# Minibinder edits against a bacterial serine/threonine kinase

The target is a bacterial non-specific serine/threonine protein kinase.

Target sequence: MTPRLLPGETFAGYTVERLLGTGGMSEVYLVEGRETLKILNRQASQNERLRSKFVREAELAGQLHHPNIVSVHAHGEFDGQLWMSMHYVEGYSAARLVARGQIALAVGRAARIVSEVAKGLDYAHSHGILHRDVKPSNILISTEVPPDEREQILLSDWGIARLIDDDSPLVRNGTVLASIGYAAPELLRGESLSARTDIYALGATLVELLTGKTPYPLSTPVAIMDAQLNASPPVVTERRGDLPMGLNAVVATALAKNPSERYSTCQELSDAVAHAVATSAPATPPRKPRFGAGWRRRL

Starting binder: MKELEEFVEKIMKLFAKKGFNEETIKEAFRKFEKFLKKWKRENDNEELAKKFEELFKAFMKTMKFREGFL

Backbone model:
């Protein structure tokens, strides 16, 4: 096993600043030049299957160039270890926004996050790449924004990055639950995947951004999978009464069990969200203010 | 449904103790077959039994996907 790199040490011409995270097969570092360096451990780098998959996916990801996708800059092999470098995003994930309070995001901000992620996903889909793990923790929000620009939204941990980080067995409790909450029925059944698989996960992400909970907030993997396969999509206005009524139909379509019944592109999903927000009234406007009620009266 | 949830928890503990590999995958399916046979003898509900099979297969597929077997 290769020892962890310390601040000031070099690897493949990169100078390490600090460790950002670890997986069972890889370590991720912040390096000088504001890049992230992911290094596959020596054992995995010498496994023919893992090596071949890493190289192919790094080559494909290196061709993804989009404002809403974390850029992969380079990849290679150094001292018997495979590596790749990526743009470092200083900020936080959308998961932090959901976890911080009992009040879910303003509808406009949730809609914008979904809209920006949709652009990145449609771009990747046009290049034949599925993300397969869309969720708030893989949506980065940059805090380094020029004063005249809005915060940037970037989708991270693409399919190739997931493979490198996919040494998170059940031993690391919660990893399976964190991904299952967004998983389309076809993914759970092992059926053919498509862009509509990512559209489902984006819809599940929308539900969580709007309501603070995933579509089926149950306590076990079996219960969650059963609900993904068999339960009706949630009615989000029942969880949050100030939401525009039109969002219920948007969620029902995005989370349809049959992929052919969902939106055909991520842009269609984000457009439907924007339309619902612009044209429909809240489900349950307050009749009177009481104890600082948490929602706005429809004007 | 609680019976399957408890069974899957046992399988998760098996993977935590012995790792996720071809040997433990085969053991998990063998244990599921025994679990389902016993359950069927005690319960007359073919529809729920098929649901148990579907859900266990979905669980194992998810595990394989996360562990890089797929």
């Amino acid at each position: 096993m290769t020892p962890r790199l310390l601040p000031g040490e070099t690897f493949a011409g990169y100078t390490v600043e600090r460790l950002l995270g670890t997986g069972g097969m890889s370590e991720v570092y912040l390096v000088e030049g504001r890049e992230t360096l992911k290094i596959l451990n020596r054992q995995a780098s010498q496994n023919e299957r893992l090596r071949s998959k890493f190289v192919r996916e790094a080559e494909l990801a290196g061709q993804l160039h989009h404002p809403n996708i974390v850029s992969v800059h380079a990849h290679g092999e150094f001292d018997g270890q495979l590596w790749m470098s990526m743009h470092y995003v200083e900020g936080y994930s959308a998961a932090r926004l959901v976890a911080r309070g009992q009040i879910a995001l303003a509808v406009g901000r949730a809609a914008r996050i979904v809209s920006e992620v949709a652009k990145g996903l449609d771009y990747a889909h046009s290049h034949g790449i599925l993300h397969r793990d869309v969720k708030p923790s893989n949506i980065l929000i940059s805090t380094e924004v020029p004063p005249d620009e809005r915060e940037q939204i970037l989708l991270s941990d693409w399919g190739i990055a997931r493979l490198i980080d996919d040494d998170s067995p059940l031993v690391r409790n919660g990893t399976v639950l964190a991904s299952i909450g967004y998983a389309a029925p076809e993914l759970l059944r092992g059926e053919s995947l498509s862009a509509r698989t990512d559209i489902y996960a984006l819809g599940a992400t929308l539900v969580e951004l709007l309501t603070g909970k995933t579509p089926y907030p149950l306590s076990t993997p079996v219960a969650i999978m059963d609900a993904q396969l068999n339960a009706s999509p949630p009615v989000v206005t029942e969880r949050r009464g100030d939401l525009p009524m039109g969002l219920n139909a948007v969620v029902a379509t995005a989370l349809a069990k049959n992929p052919s019944e969902r939106y055909s592109t991520c842009q269609e999903l984000s457009d439907a969200v924007a339309h619902a927000v612009a044209t429909s009234a809240p489900a349950t406007p307050p009749r009177k203010p009481r104890f600082g009620a948490g929602w706005r009266r429809r004007l | 449904m609680k019976e399957l949830e408890e069974f899957v928890e046992k399988i998760m503990k098996l993977f935590a103790k012995k790792g996720f590999n071809e040997e433990t995958i085969k053991e998990a399916f063998r244990k599921f077959e025994k679990f389902l046979k016993k359950w069927k003898r005690e319960n007359d509900n073919e529809e729920l039994a098929k649901k148990f099979e579907e859900l266990f297969k979905a669980f194992m597929k998810t595990m394989k996907f996360r562990e890089g077997f797929l």

All structures and binding outcomes here are computational predictions, and none has been measured.

## Helix 1 near the target's Thr220

Round 1 changes the binder's glutamate 5 to asparagine, which is predicted to weaken binding. Glu5 rests against the target's Thr220 and Val222, and Asn5 keeps both contacts while adding a hydrogen bond to Thr220. Elsewhere, the binder's Leu55 gains the target's Val222 and its Met63 loses the target's Leu170. These contacts do not clearly explain the decline.

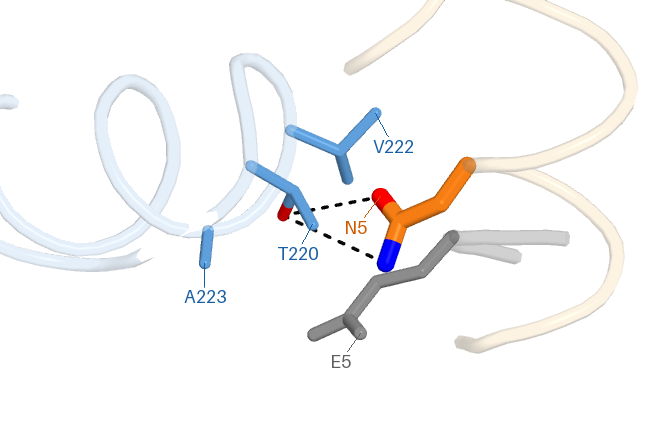
Glutamate 5 to asparagine beside Thr220 and Val222, with the old side chain gray, the new one orange and target residues blue. The close-ups each come from a single predicted structure, whose polar contacts are dashed; the discussion ignores those that don't recur across predictions.

Round 2 combines glutamate 5 to proline with phenylalanine 65 to leucine, and is predicted to be very damaging. The binder can no longer be placed reliably. Proline may disturb helix 1, while leucine lacks the flat ring that Phe65 lays against the target's Arg132. Either could be responsible.

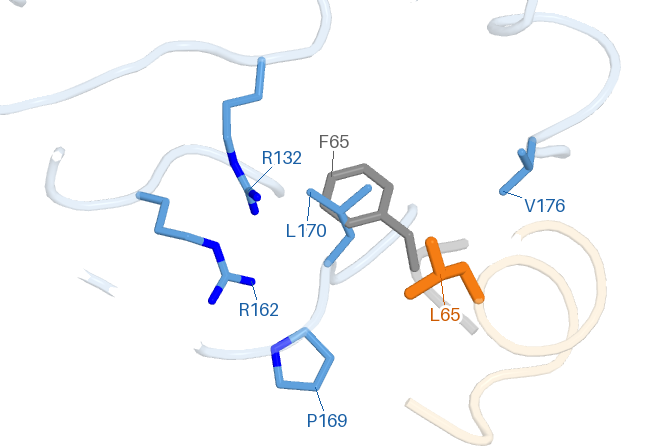
Phenylalanine 65 to leucine, with the target's Arg132, Arg162 and Leu170.

In round 3, glutamate 5 to serine and alanine 58 to phenylalanine are predicted to weaken binding sharply, leaving the binding geometry uncertain. Serine offers less surface to the target's Thr220 and Val222. Ala58, in helix 3, already touches the target's Leu188, so a ring may not fit there.

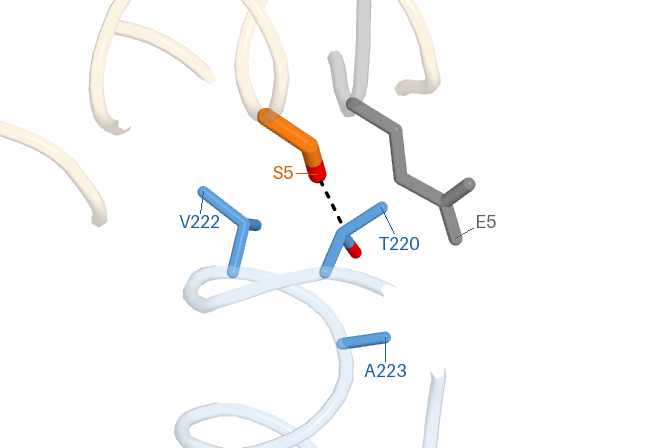
Glutamate 5 to serine, near the target's Thr220, Val222 and Ala223.

## Helix 3 and the loop that follows

Round 4 changes phenylalanine 59 to aspartate, methionine 63 to isoleucine and arginine 66 to asparagine. The set is predicted to be highly damaging, and no dependable complex emerges. In the parent sequence, Phe59 lies on the target's Met225, Met63 touches its Leu170, and Arg66 forms a salt bridge with its Asp166. Putting a charge against nonpolar Met225 is a plausible cost, though it is not tested alone.

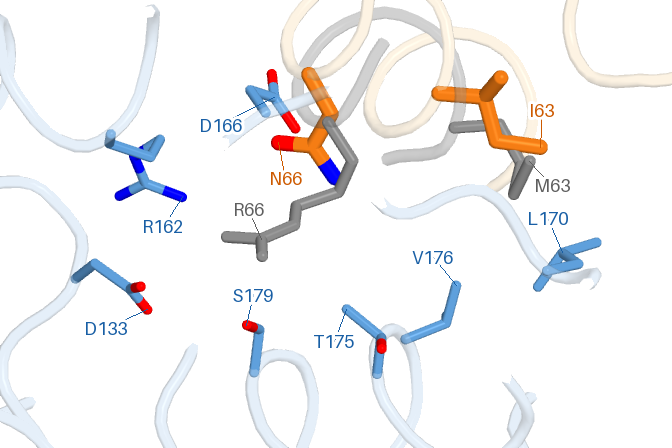
Arginine 66 to asparagine and methionine 63 to isoleucine, overlaid on the parent's pose near the target's Asp166, Leu170 and Ser179.

Phenylalanine 59 to leucine and glycine 68 to arginine, in round 5, are predicted to weaken binding greatly. The binder moves, although Leu59 still meets the target's Met225. Gly68, in the terminal loop, makes a backbone hydrogen bond to the target's Arg49, whereas Arg68 only grazes the target's Lys53. The loop may suffer from losing glycine's flexibility or from bringing like charges together.

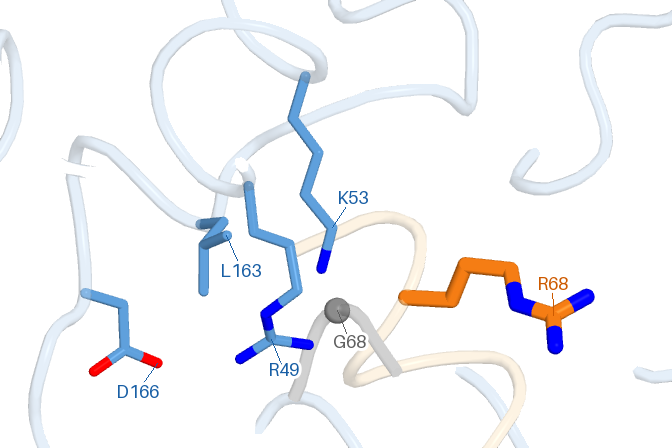
Glycine 68 to arginine, with the target's Arg49 and Lys53.

Round 6 pairs alanine 58 to leucine with lysine 61 to isoleucine, and is predicted to be severely damaging. Leu58 reaches the target's Met225 as well as Leu188, while position 61 loses its faint contact with the target's Leu188 and Gly190. The binder shifts, its Phe59 trades the target's Met225 for Val222, and its Met63 leaves the target's Leu170. The larger residue at 58 may be pushing the helix out of place.

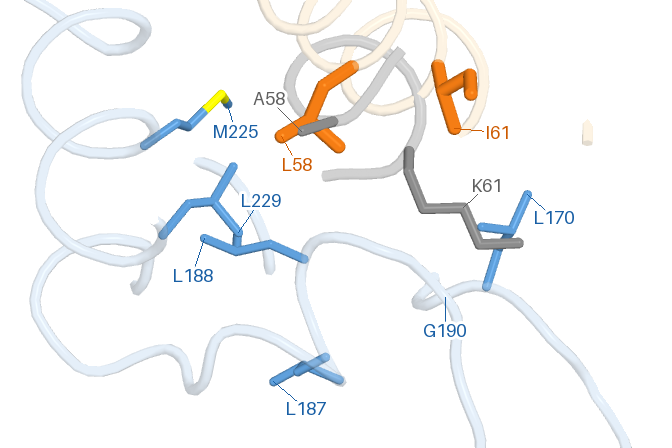
Alanine 58 to leucine and lysine 61 to isoleucine, near the target's Leu188, Gly190 and Met225.

For round 7, leucine 55 to phenylalanine and arginine 66 to lysine are predicted to weaken binding substantially. No trustworthy arrangement is found. Leu55 normally fits against the target's Met225 and Asp226, where a rigid ring could be awkward. Lysine keeps the charge of Arg66 but may not reproduce its bonds to the target's Asp166 and Ser179.

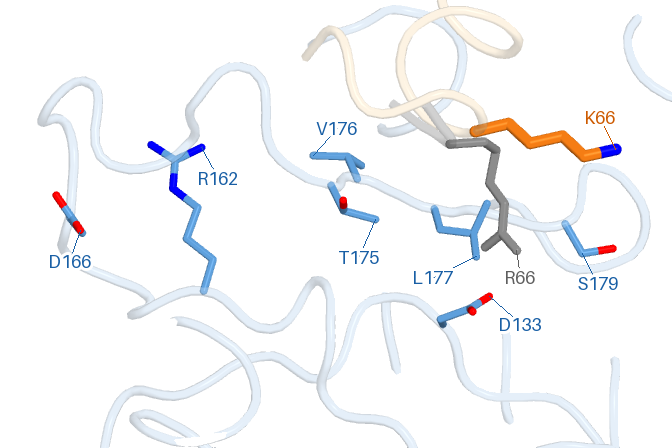
Arginine 66 to lysine, with the target's Asp166 and Ser179.

Round 8 makes phenylalanine 59 to isoleucine and methionine 63 to leucine, a pair predicted to be damaging. Ile59 retains the target's Met225, but Leu63 merely brushes the target's Leu170, on which methionine rested, and Val176. Both new residues are hydrophobic yet shorter, which suggests that reach matters on this face.

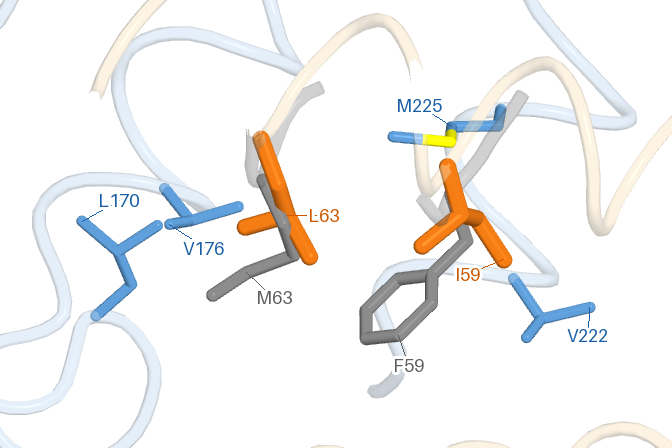
Phenylalanine 59 to isoleucine and methionine 63 to leucine, facing the target's Leu170, Val176 and Met225.

In round 9, methionine 12 to lysine, phenylalanine 15 to alanine and alanine 58 to lysine are predicted to weaken binding drastically. The binder's position becomes unresolved. Met12 and Phe15, in helix 1, only skim the target around Leu170, but may help hold the binder's own helices together. Lys58 would also bring bulk and charge up against the target's Leu188.

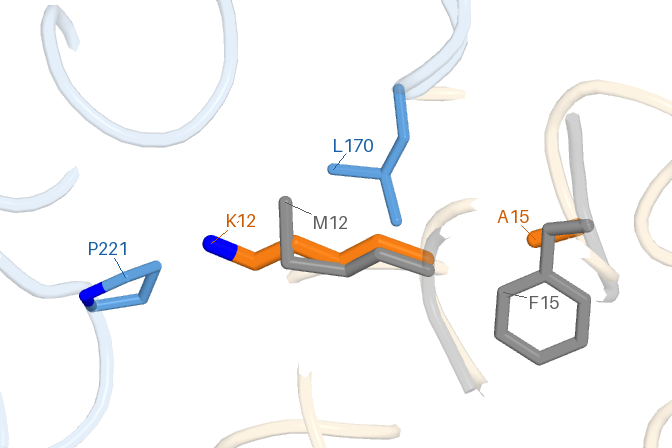
Methionine 12 to lysine and phenylalanine 15 to alanine, superimposed on the parent's pose near the target's Leu170 and Pro221.

## The target's surface from Val176 to Gly190

Round 10 tests arginine 66 to glutamate alone, and it is predicted to weaken binding. Arg66 sits uncomfortably near the target's Lys135, but has its salt bridge to Asp166 and hydrogen bond to Ser179. Glu66 gives up all of these and leans on the target's Leu177, as the binder's Thr62 and Met63 now do too. Removing the repulsion apparently does not repay the lost bonds.

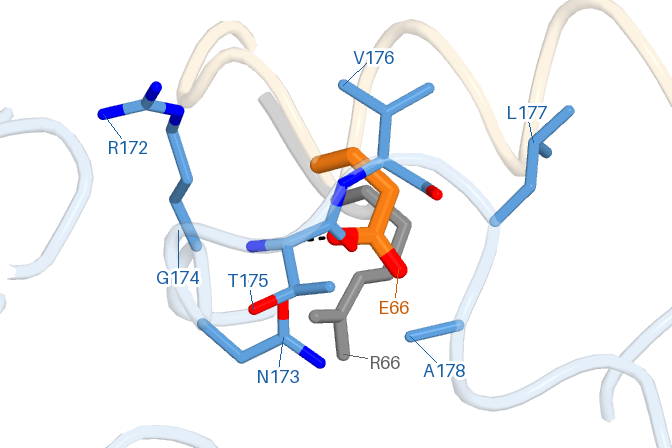
Arginine 66 to glutamate, beside the target's Val176 and Leu177.

Round 11 brings together glutamate 5 to aspartate, lysine 57 to arginine and arginine 66 to tyrosine, which are predicted to strengthen binding. Asp5 hydrogen-bonds to the target's Thr220 and lets go of Val222, while position 57 has no lasting target contact before or after. Tyr66 replaces arginine's polar bonds with packing against the target's Val176, Ser179 and Leu187, a partly nonpolar patch that could suit an aromatic ring.

Elsewhere, the binder's Met12, Thr62 and Phe65 gain the target's Pro221, Leu188 and Leu193, respectively, while its Leu55 loses the target's Met225 and its Ala58 loses Leu188. No edit can be credited separately, and all three pass into the new parent sequence.

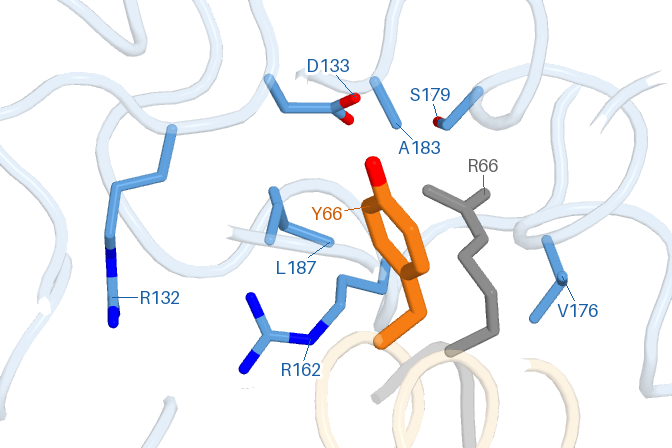
Arginine 66 to tyrosine, among the target's Val176, Ser179 and Leu187.

Methionine 63 to tryptophan, the sole edit of round 12, is predicted to be advantageous. In the current parent sequence Met63 contacts the target's Val176. Trp63 covers both Val176 and Leu177, and the binder settles into a different position. The broad indole ring probably buries more of this hydrophobic surface. The edit is carried forward.

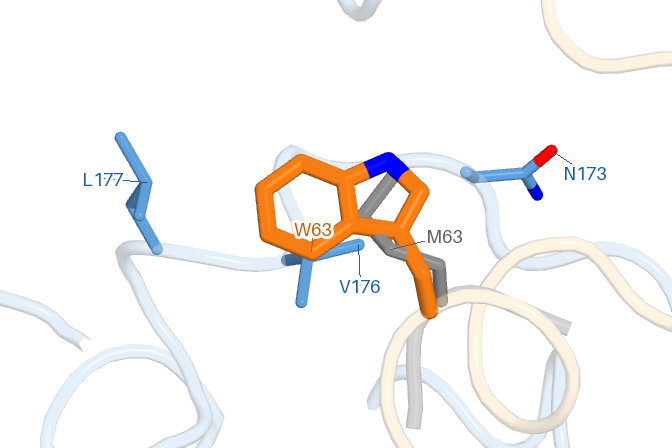
Methionine 63 to tryptophan, against the target's Val176 and Leu177.

Round 13 introduces phenylalanine 59 to leucine and tyrosine 66 to arginine, and is predicted to be strongly damaging. The complex cannot be modelled with confidence. The edits remove the rings that lie on the target's Met225 and on its Val176, Ser179 and Leu187. Their effects cannot be separated, though every variant that replaces Phe59 fares worse than its parent.

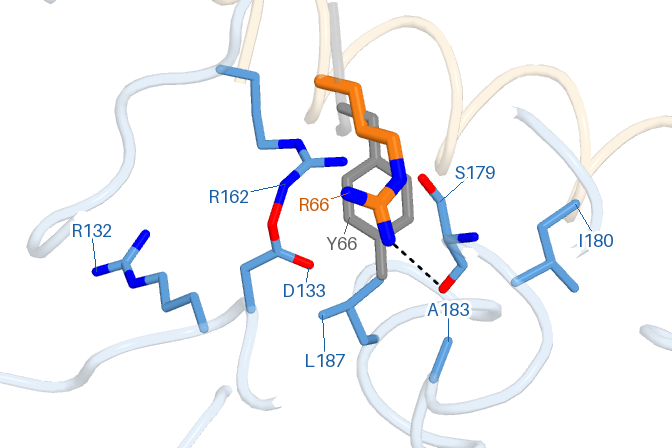
Tyrosine 66 to arginine, near the target's Arg132, Ser179 and Leu187.

In round 14, lysine 61 to isoleucine and glutamate 67 to asparagine are predicted to strengthen binding. Lys61 has by now come to lie along the target's Arg189, hydrogen-bonding to its backbone. Ile61 drops that bond but packs against Arg189 and Gly190, and the binder's Ala58 regains the target's Leu188. Position 67 stays peripheral, lightly touching the target's Arg49, Val176 and now Arg172.

A neutral side chain may sit more easily than lysine beside Arg189. Ile61 also appears in round 6, so that decline may owe more to Leu58 or to the different parent. Both edits join the parent sequence.

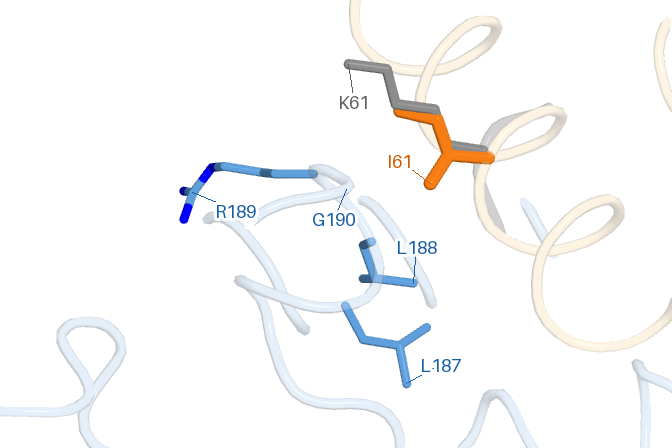
Lysine 61 to isoleucine, alongside the target's Arg189 and Gly190.

Round 15 changes tryptophan 63 to isoleucine, tyrosine 66 to valine and asparagine 67 to valine, which is predicted to weaken binding. Trp63 spans the target's Val176, Leu177 and Pro221, whereas Ile63 hardly reaches Val176. Val66 gives up tyrosine's packing for glancing contact with the target's Arg162 and Ser179, and Val67 just skims its Leu50. The binder shifts, and its Leu55 leaves the target's Val222. Small branched residues seem unable to fill the space the rings occupied.

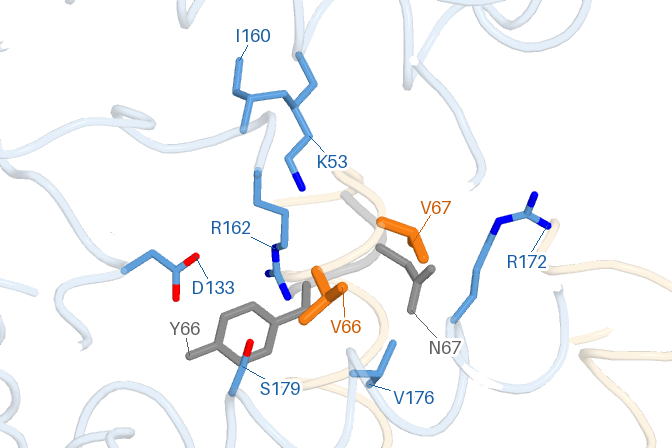
Tyrosine 66 to valine and asparagine 67 to valine, near the target's Arg162, Val176 and Ser179.

## The interface as a whole

The best design comes from round 14 and carries Asp5, Arg57, Ile61, Trp63, Tyr66 and Asn67. It is predicted to bind far more strongly than the starting binder, with a confidently modelled interface.

Final binder: MKELDEFVEKIMKLFAKKGFNEETIKEAFRKFEKFLKKWKRENDNEELAKKFEELFRAFMITWKFYNGFL

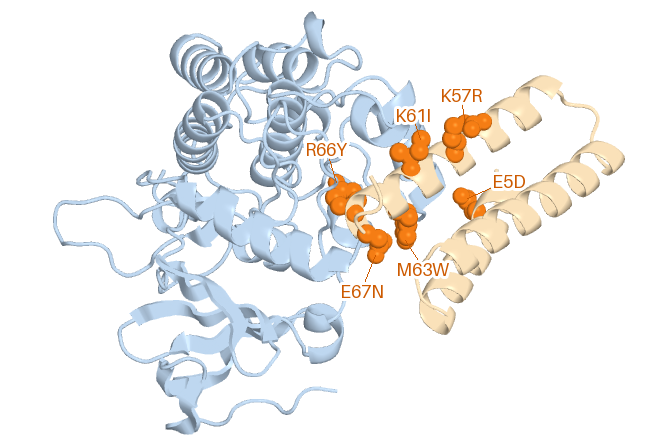
The final complex, with the target pale blue, the binder pale orange and side chains that differ from the start as orange spheres.

The predictions favor a binder whose helix 3 presents large aromatic side chains: Phe59 on the target's Met225, Trp63 across Val176, Leu177 and Pro221, Phe65 against Arg132, Leu187 and Leu193, and Tyr66 on Val176, Ser179 and Leu187. Only Trp63 has its benefit shown in isolation. Beside these, the binder's compact Ala58 and Thr62 meet the target's Leu188, and its nonpolar Ile61 lies along Arg189 and Gly190.

The binder's Leu4, Val8, Met12 and Leu55 supply hydrophobic cover for the target's Pro221 and Val222. At the edges, its Asp5 hydrogen-bonds to the target's Thr220, its Lys51 pairs with Asp226, and its Phe69 rests on Arg49.

The predictions disfavor glutamate at binder position 66 and, on evidence from combined edits, larger residues at 58, replacements for Phe59, and short aliphatic residues at 63 or 66.